# Reading a Nanobody Interface on a Tetratricopeptide Repeat Protein

The target is a tetratricopeptide repeat protein from *Haloferula*, or possibly one domain of it. The binder is a nanobody. Residues are counted sequentially along each chain, not by an antibody numbering scheme.

Target sequence: MNEQVAKQVLAVQGYVELGLLSDAEEELNSIDPNLDVAGMLRCDLYSRQSKWPEMRELAERLARQSPQNSQWWISWAYAVRRIESVDAAREILVEARESHPDEPIIVYNLACYASVSENYDEARELLDQAIALDAVCKEMAAKDDDLKPLFQE

Starting nanobody sequence: QVQLQESGGGLVQAGGSLRLSCAASGRLFDLAYVGWFRQAPGKEREFVTAIRVIGGSTNYADSVKGRFTISRDNAKNTAYLQMNSLKPEDTAVYYCAGTKIPFVDWDGLFAYWGQGTQVTVSS

Predicted starting complex, target first:
Amino acid sequence: MNEQVAKQVLAVQGYVELGLLSDAEEELNSIDPNLDVAGMLRCDLYSRQSKWPEMRELAERLARQSPQNSQWWISWAYAVRRIESVDAAREILVEARESHPDEPIIVYNLACYASVSENYDEARELLDQAIALDAVCKEMAAKDDDLKPLFQE
Amino acid sequence: QVQLQESGGGLVQAGGSLRLSCAASGRLFDLAYVGWFRQAPGKEREFVTAIRVIGGSTNYADSVKGRFTISRDNAKNTAYLQMNSLKPEDTAVYYCAGTKIPFVDWDGLFAYWGQGTQVTVSS
Repeated sequence: MNEQVAKQVLAVQGYVELGLLSDAEEELNSIDPNLDVAGMLRCDLYSRQSKWPEMRELAERLARQSPQNSQWWISWAYAVRRIESVDAAREILVEARESHPDEPIIVYNLACYASVSENYDEARELLDQAIALDAVCKEMAAKDDDLKPLFQE
Repeated sequence: QVQLQESGGGLVQAGGSLRLSCAASGRLFDLAYVGWFRQAPGKEREFVTAIRVIGGSTNYADSVKGRFTISRDNAKNTAYLQMNSLKPEDTAVYYCAGTKIPFVDWDGLFAYWGQGTQVTVSS
């Protein structure tokens, strides 16, 4: 990445940190939209603006163009959960898992979807699998509202 | 919002070891990556290592591979740099850095920086 683009990326991130989403968007619009980092920043910005249809359209396109990048699948499911359903988001991540079996975030989010759907046995099994992939998932789960029912016995 | 604070720097003889710590003011797993950079006098700041906070994959500069190890303890919200077989060339200010951008290859994409800790390796 050249130095000018790196400065622009940091400026976008700085504006987002300050909650200046309009300034972040203006700066982001000057970055080459074909760069992966521009796509990641745009998805993050859309989510902070609650522009879920825009986020879904972008993330779906990027996941289909670059299916080897698990981040696009995760962002796509994130948006779909908010504009469609948990079940629709689950179908996206089930497909993503076929090519990303070792990605703990995919398995962790599938556990969250199962828990929100009140499929608690499935949620516990998926969470155990995510923790086996990375123990950090245990720390994340202790603080996740989606998984709270699993700890209320 | 995330603030990073390094500790563990100091003076060490060549061939010796040091362990640096980087304490995050919030949850470490809110970052995509945490890593270490260093700057020797008269030189540009350079990448040393980073770890993907969720997933644990690591990347090292060629100059430190096999000698340095990055790790993190998400329960303590702390990242570590174990530096072994230290050389005078490792003398620098070491900075802990973090990013919320899930990119591995972009040393210019780290937005959160500590104040730095001096490591001096004497011959």

All structures here, and all effects on binding, were computed with a model; nothing was measured.

## The site

In the starting model, the nanobody lay across several helices of the target. Its CDR3 carried most of the contact: K100 formed a salt bridge with the target's E17, I101 lay against Q13 and L41, P102 against M40 and Q71, F103 against D36, V37 and M40, and L109 against M1 and V9. Y112 also reached E17.

CDR1 and CDR2 covered a second area. F29 and I54 met the target's V136 and M140, R52 paired with E103, and the backbone of G55 hydrogen-bonded to D134. From the framework, R72 formed a salt bridge with D134, and N74 touched V136. The surface was therefore greasy in patches, with acidic residues between them.

Each variant below was built on the template, the running best design at that point.

## The CDR3 base and the E103 contact

The first variant was T99N + I101E, both in CDR3. T99 only grazed the target's Q13, while I101 was buried against Q13 and L41. This variant's predicted binding was far weaker than the template's, so the template stayed as it was. The model gave no trustworthy placement for either new residue. A likely reason is that glutamate put a charge where an oily side chain had met L41.

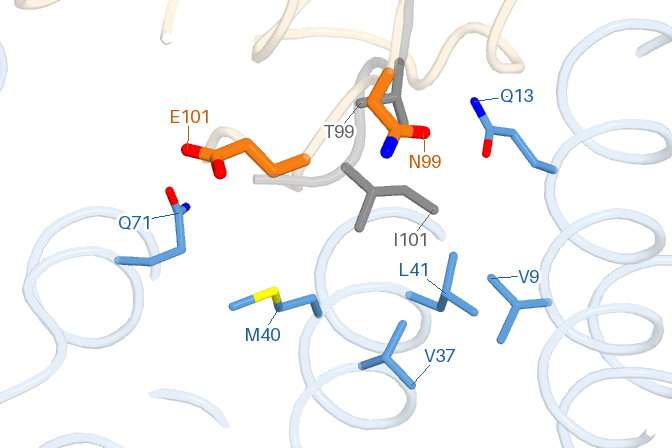
Close-up of T99N + I101E laid onto the template's pose, with the old side chains in gray, the new ones in orange and the target's V9, Q13, V37, M40, L41 and Q71 in blue. These views use one predicted model apiece and draw its polar contacts as dashes; the text goes by what most predictions agree on, which may be fewer bonds.

Next came K100L + F110H. K100 held the salt bridge with the target's E17, and F110 made slight contact with L10. The predicted consequence was much worse binding, and the template was kept. Neither replacement could be placed with confidence. Leucine cannot pair with an acid, which probably mattered, though the histidine may have contributed.

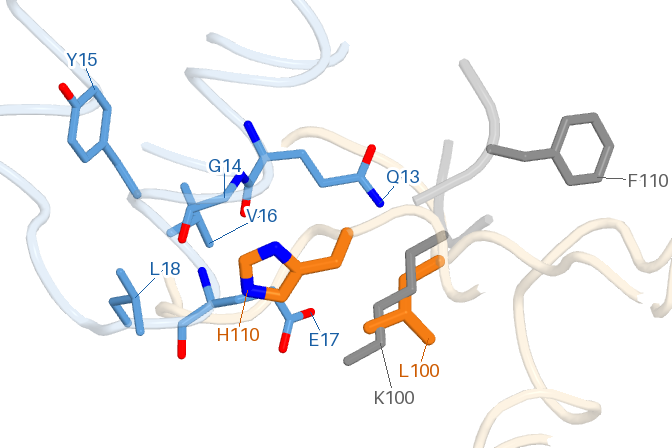
Close-up of K100L + F110H laid onto the template's pose, with the target's Q13, G14, Y15, V16, E17 and L18.

R52S + I101V joined a CDR2 position to a CDR3 one. R52 formed the salt bridge with the target's E103, and I101 again covered Q13 and L41. The complex with this variant was likely much looser than with the template, which went forward unchanged. The new contacts were not reliably modelled. Serine carries no charge to offer E103, a plausible cause, while valine is merely a smaller version of isoleucine.

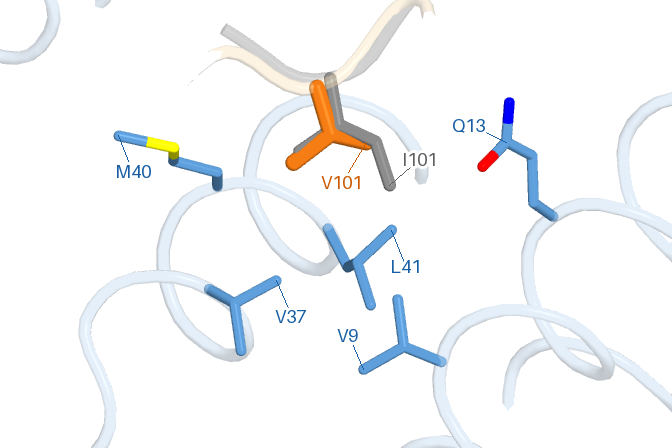
Close-up of I101V laid onto the template's pose, with the target's V9, Q13, V37, M40 and L41.

## The hydrophobic patches under CDR1, CDR2 and CDR3

I54V + F110L trimmed two hydrophobic side chains. I54, in CDR2, sat against the target's I105, V136 and M140; F110 just reached L10. Predicted binding was weaker than the template's, and neither replacement was kept. V54 met P104, I105 and V136 but lost M140, perhaps because valine is shorter. L110 gained M1, A6 and V9, so extra contact there did not rescue the pair.

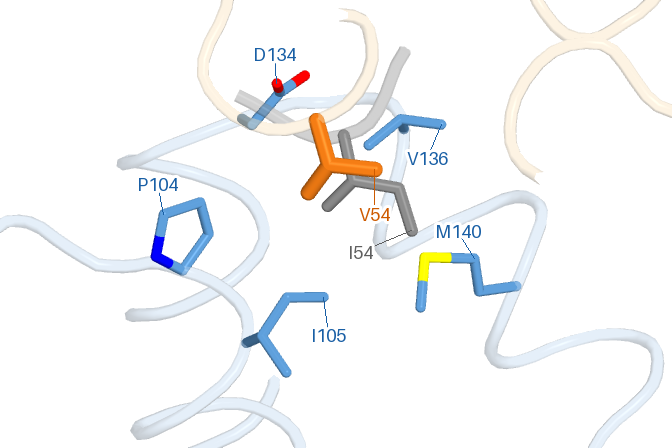
Close-up of I54V, with the target's P104, I105, D134, V136 and M140.

R27W + F103D followed. R27, in CDR1, lay at the edge of contact with the target's K143, and F103, in CDR3, rested on D36, V37 and M40. Binding was predicted to worsen greatly, and the template stood. No dependable pose emerged for either residue. Aspartate would have brought a negative charge close to the target's own D36 and given V37 and M40 nothing oily, a likely source of trouble.

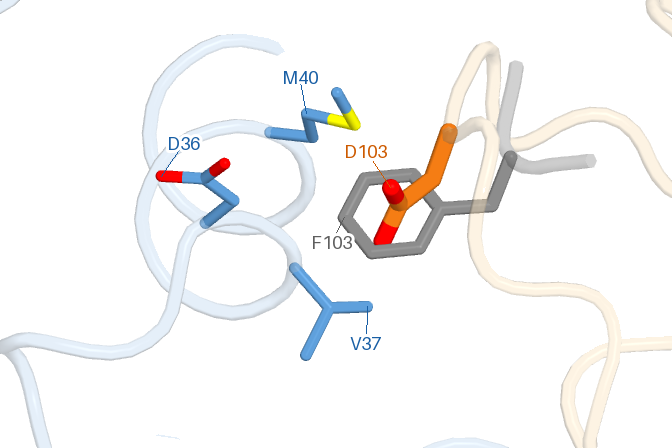
Close-up of F103D, with the target's D36, V37 and M40.

F29R + G56A changed CDR1 and CDR2. F29 covered the target's V136, E139 and M140, while G56 made only marginal contact with D134. The complex was modelled as far looser than the template's, so the template was retained. Both new residues were left without a convincing position. Arginine might have been expected to suit E139, but it gives up the aromatic ring that had covered V136 and M140, which may be the larger loss.

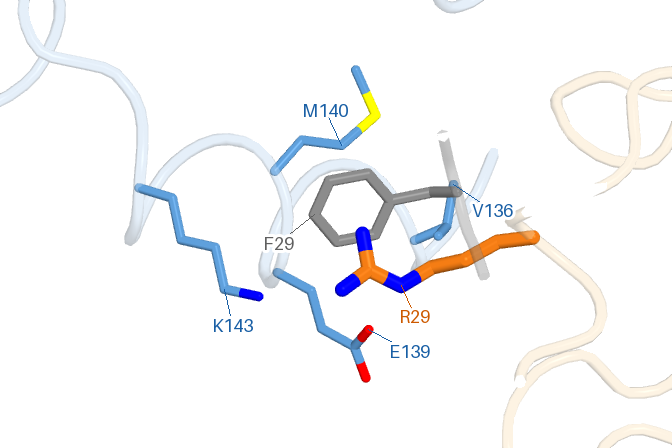
Close-up of F29R, with the target's V136, E139, M140 and K143.

## Along the CDR3 loop

P102Y + L109V altered two points of CDR3. P102 touched the target's M40 and Q71, and L109 touched M1 and V9. This variant was predicted to bind more strongly than the template, and both replacements were carried forward. Y102 kept only Q71, whereas V109 now met M1, A6, V9 and L10. I54 also gained P104, and I101 gained M40. The broader hydrophobic contact may explain the gain, but the two replacements were not tested apart.

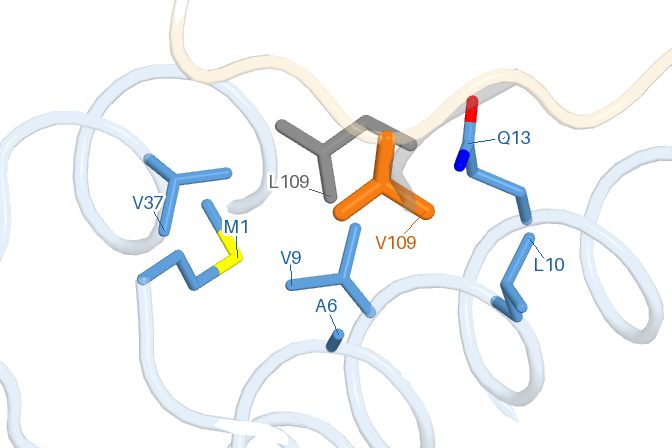
Close-up of L109V, with the target's M1, A6, V9, L10, Q13 and V37.

T99S + K100P returned to the start of the loop. T99 brushed the target's Q13, and in this template's pose K100 lay near R48, a like charge. Binding was predicted to be much worse, and the template was unchanged. The model was unsure where either new residue would sit. Removing the lysine's charge clearly did not help; proline's rigidity may have disturbed the loop.

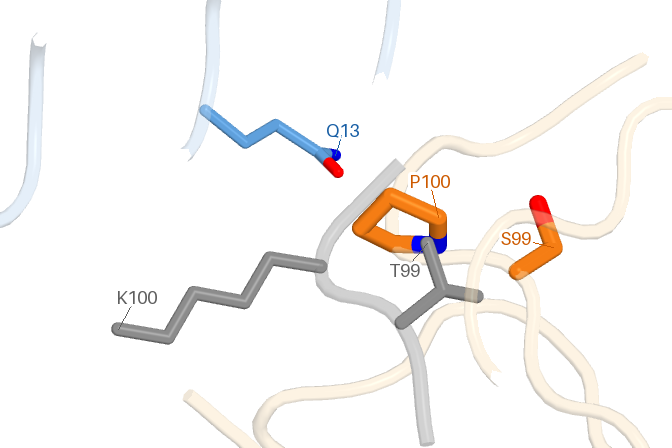
Close-up of T99S + K100P, with the target's Q13.

R52Y + F110E came next. R52 still held the target's E103, and F110 had its slight contact with L10. The complex was likely far looser than the template's, and nothing was carried forward. No pose could be relied on for either residue. Tyrosine lacks arginine's positive charge, and glutamate is a poor neighbour for L10; either could be responsible.

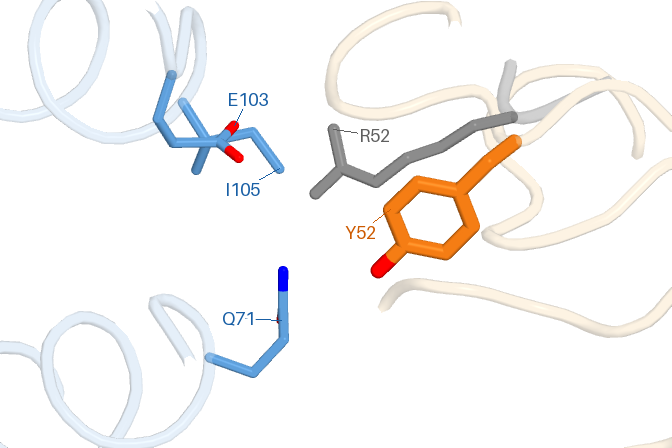
Close-up of R52Y laid onto the template's pose, with the target's Q71, E103 and I105.

## CDR1 and the CDR3 tip

F29Y + F103I swapped two aromatic residues. F29 covered the target's V136, E139 and M140, while F103 now touched only V37. Predicted binding was stronger than the template's, and both replacements joined it. Y29 kept all three of its neighbours. I103 met D36, V37 and M40, and Y102 regained M40, although I101 lost it. The compact isoleucine may fit this patch better, but the tyrosine's share cannot be separated.

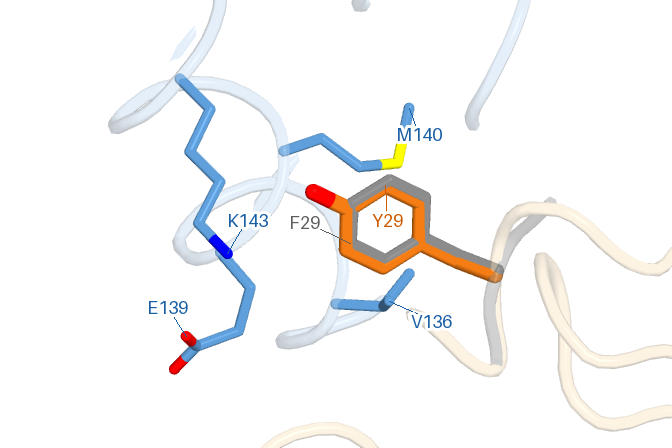
Close-up of F29Y, with the target's V136, E139, M140 and K143.

W106N + D107E altered two CDR3 residues that had no steady contact with the target. Binding was predicted to worsen, and the template was kept. N106 only skimmed M1, and E107 still had no lasting contact. Nearby, however, D105 lost its side-chain hydrogen bond to the backbone of M1 and its packing there. The replacements may have acted indirectly, by shifting the loop.

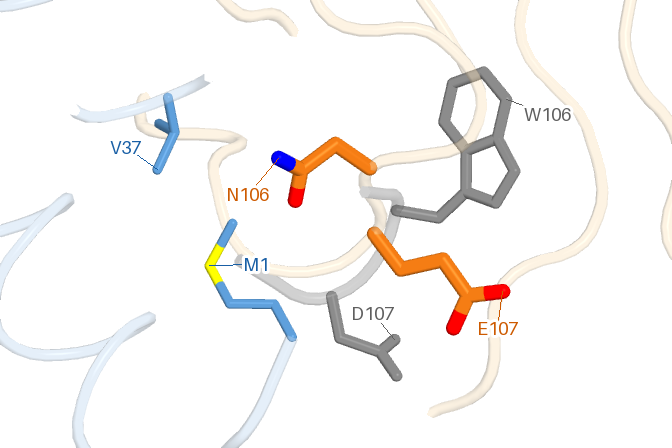
Close-up of W106N + D107E, with the target's M1 and V37.

## The CDR2 turn and its surroundings

I54Y + G55L changed neighbouring CDR2 residues. I54 was set among the target's P104, I105, V136 and M140, and the backbone of G55 hydrogen-bonded to D134. The complex was modelled as much looser than the template's, which remained in place. Neither side chain had a credible placement. Both replacements are bulkier than what they replaced, so crowding is a reasonable guess.

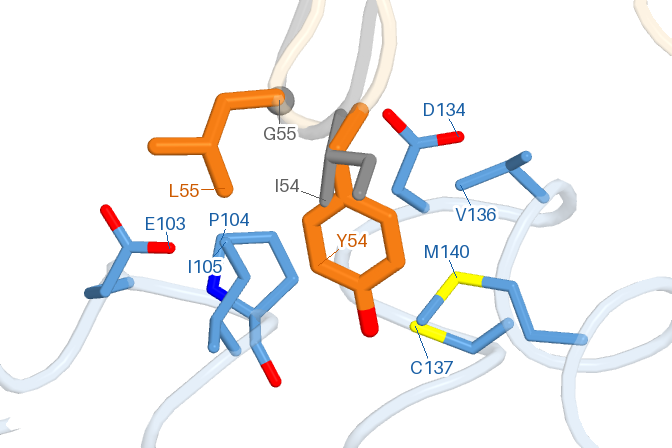
Close-up of I54Y + G55L laid onto the template's pose, with the target's E103, P104, I105, D134, V136, C137 and M140.

I103T + D105E went back to CDR3. I103 covered the target's D36, V37 and M40; the side chain of D105 hydrogen-bonded to the backbone of M1 and also packed on that residue. Predicted binding was on par with the template's, and the template was not changed. T103 kept only M40, and E105 scarcely met M1, while I101 gained M40. The contacts alone do not explain why so much local loss cost so little.

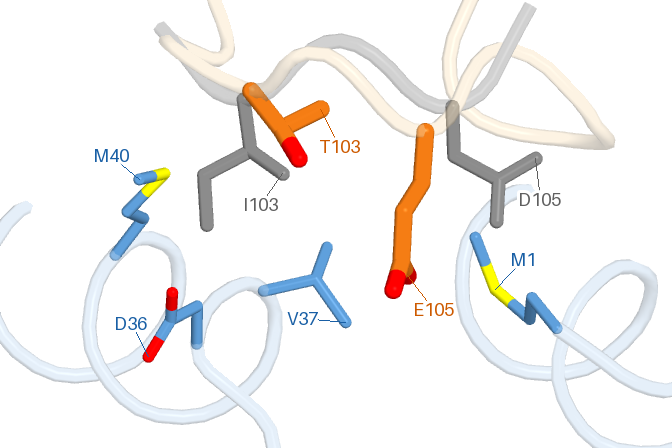
Close-up of I103T + D105E, with the target's M1, D36, V37 and M40.

R27M + G55D paired CDR1 with CDR2. R27 hovered near the target's K143, and G55 kept its backbone hydrogen bond to D134. Binding was predicted to be far worse, and the template held. The pose of both replacements was too uncertain to read. An aspartate facing D134 would set like charges together, a probable penalty.

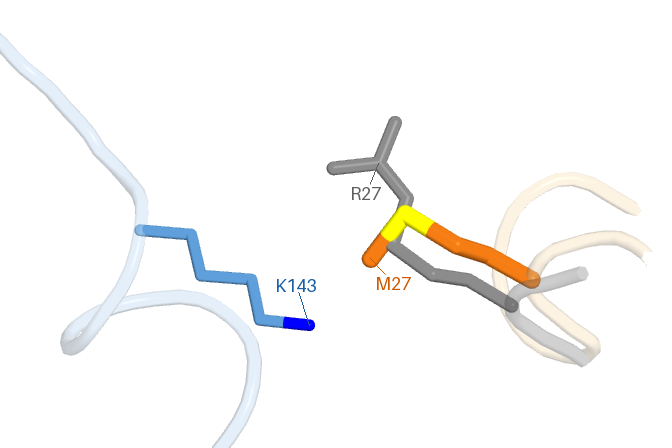
Close-up of R27M laid onto the template's pose, with the target's K143.

## The outer contacts, revisited

R52Y + A111M tried tyrosine at 52 again, with a different partner. R52 paired with the target's E103, and A111 lightly touched L10 and Q13. The complex was likely much looser than the template's, so neither replacement was adopted. This time Y52 was placed, hydrogen-bonding to Q71 and E103, and M111 packed on Q13. Yet K100 lost its salt bridge with E17, and V109 its backbone hydrogen bond to Q13. The new hydrogen bonds apparently did not make up for the lost charge pairs.

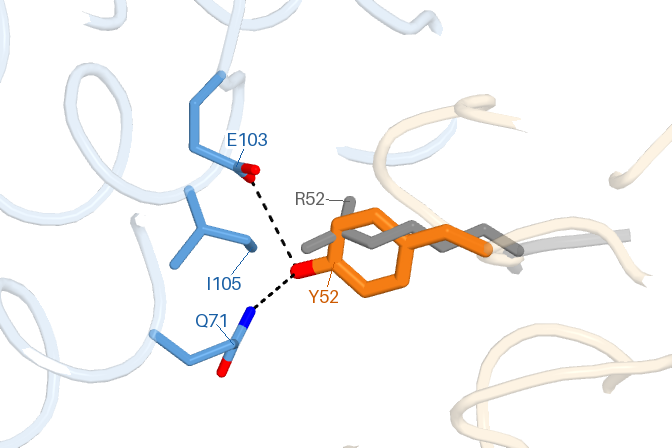
Close-up of R52Y, with the target's Q71, E103 and I105.

Y29Q + D105Y replaced a CDR1 aromatic and a CDR3 acid. Y29 lay over the target's V136, E139 and M140, and D105 held the backbone of M1. Predicted binding was far weaker than the template's, which was kept. Neither new residue was confidently located. Glutamine has no ring to cover V136 and M140, and tyrosine is much larger than aspartate; both may have hurt.

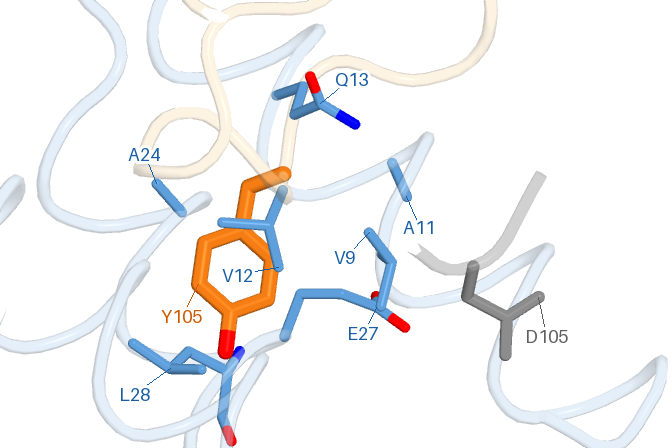
Close-up of D105Y laid onto the template's pose, with the target's V9, A11, V12, Q13, A24, E27 and L28.

Y29R + G55D combined two positions already discussed. Y29 had the same three neighbours, and G55 the same backbone bond to D134. Binding was predicted to worsen greatly, and the template stayed. The model again offered no firm placement. Loss of the aromatic ring and a second acid beside D134 are both plausible causes.

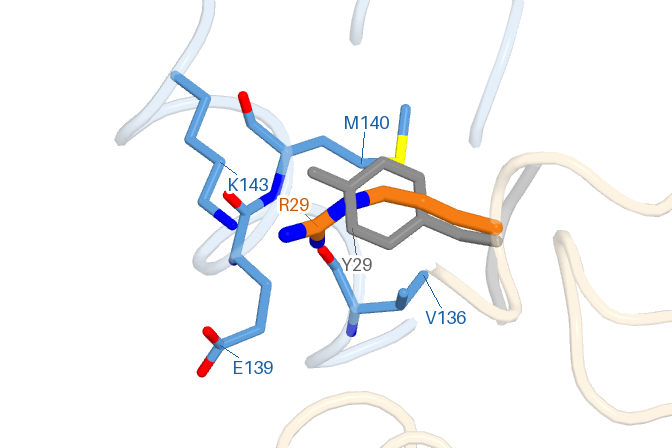
Close-up of Y29R laid onto the template's pose, with the target's V136, E139, M140 and K143.

## The finished interface

The best design was therefore the start plus F29Y + P102Y + F103I + L109V, predicted to bind far better than the starting nanobody.

Final nanobody sequence: QVQLQESGGGLVQAGGSLRLSCAASGRLYDLAYVGWFRQAPGKEREFVTAIRVIGGSTNYADSVKGRFTISRDNAKNTAYLQMNSLKPEDTAVYYCAGTKIYIVDWDGVFAYWGQGTQVTVSS

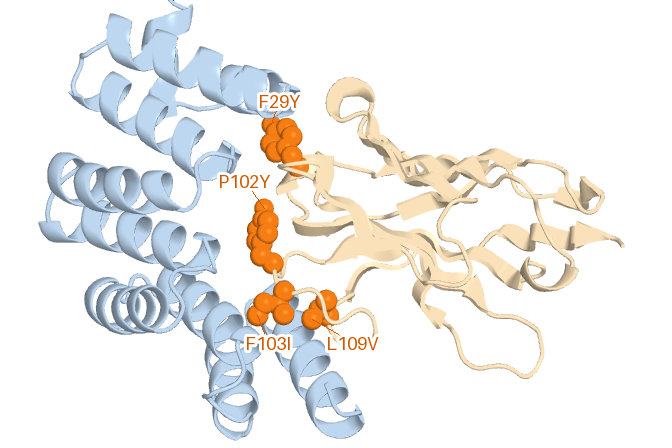
The whole final complex, with the target in pale blue, the binder in pale orange and the side chains that differ from the start as orange spheres.

## What this target wants from a binder

The predictions favor an aromatic residue at binder position 29, over the target's V136, E139 and M140. Phenylalanine served and tyrosine was in an improved pair, while arginine and glutamine appeared only in much poorer ones. At 54, isoleucine suited the neighbouring patch; valine and tyrosine both came in weaker pairs. Glycine at 55 looks worth keeping, since leucine and aspartate each accompanied large losses.

Charge matters at two further points. Arginine at 52, facing E103, and lysine at 100, facing E17, were never replaced without a large predicted loss, though always alongside another change.

Between them, CDR3 should offer the target's M40, V37 and L41 mostly hydrophobic side chains: isoleucine at 101, tyrosine at 102 and isoleucine at 103. An acid at 101 or 103 is best avoided, but threonine at 103 was tolerated together with glutamate at 105. Valine at 109 belonged to an improved pair. Because every variant carried two replacements, these remain preferences for positions in context, not proven effects of single residues.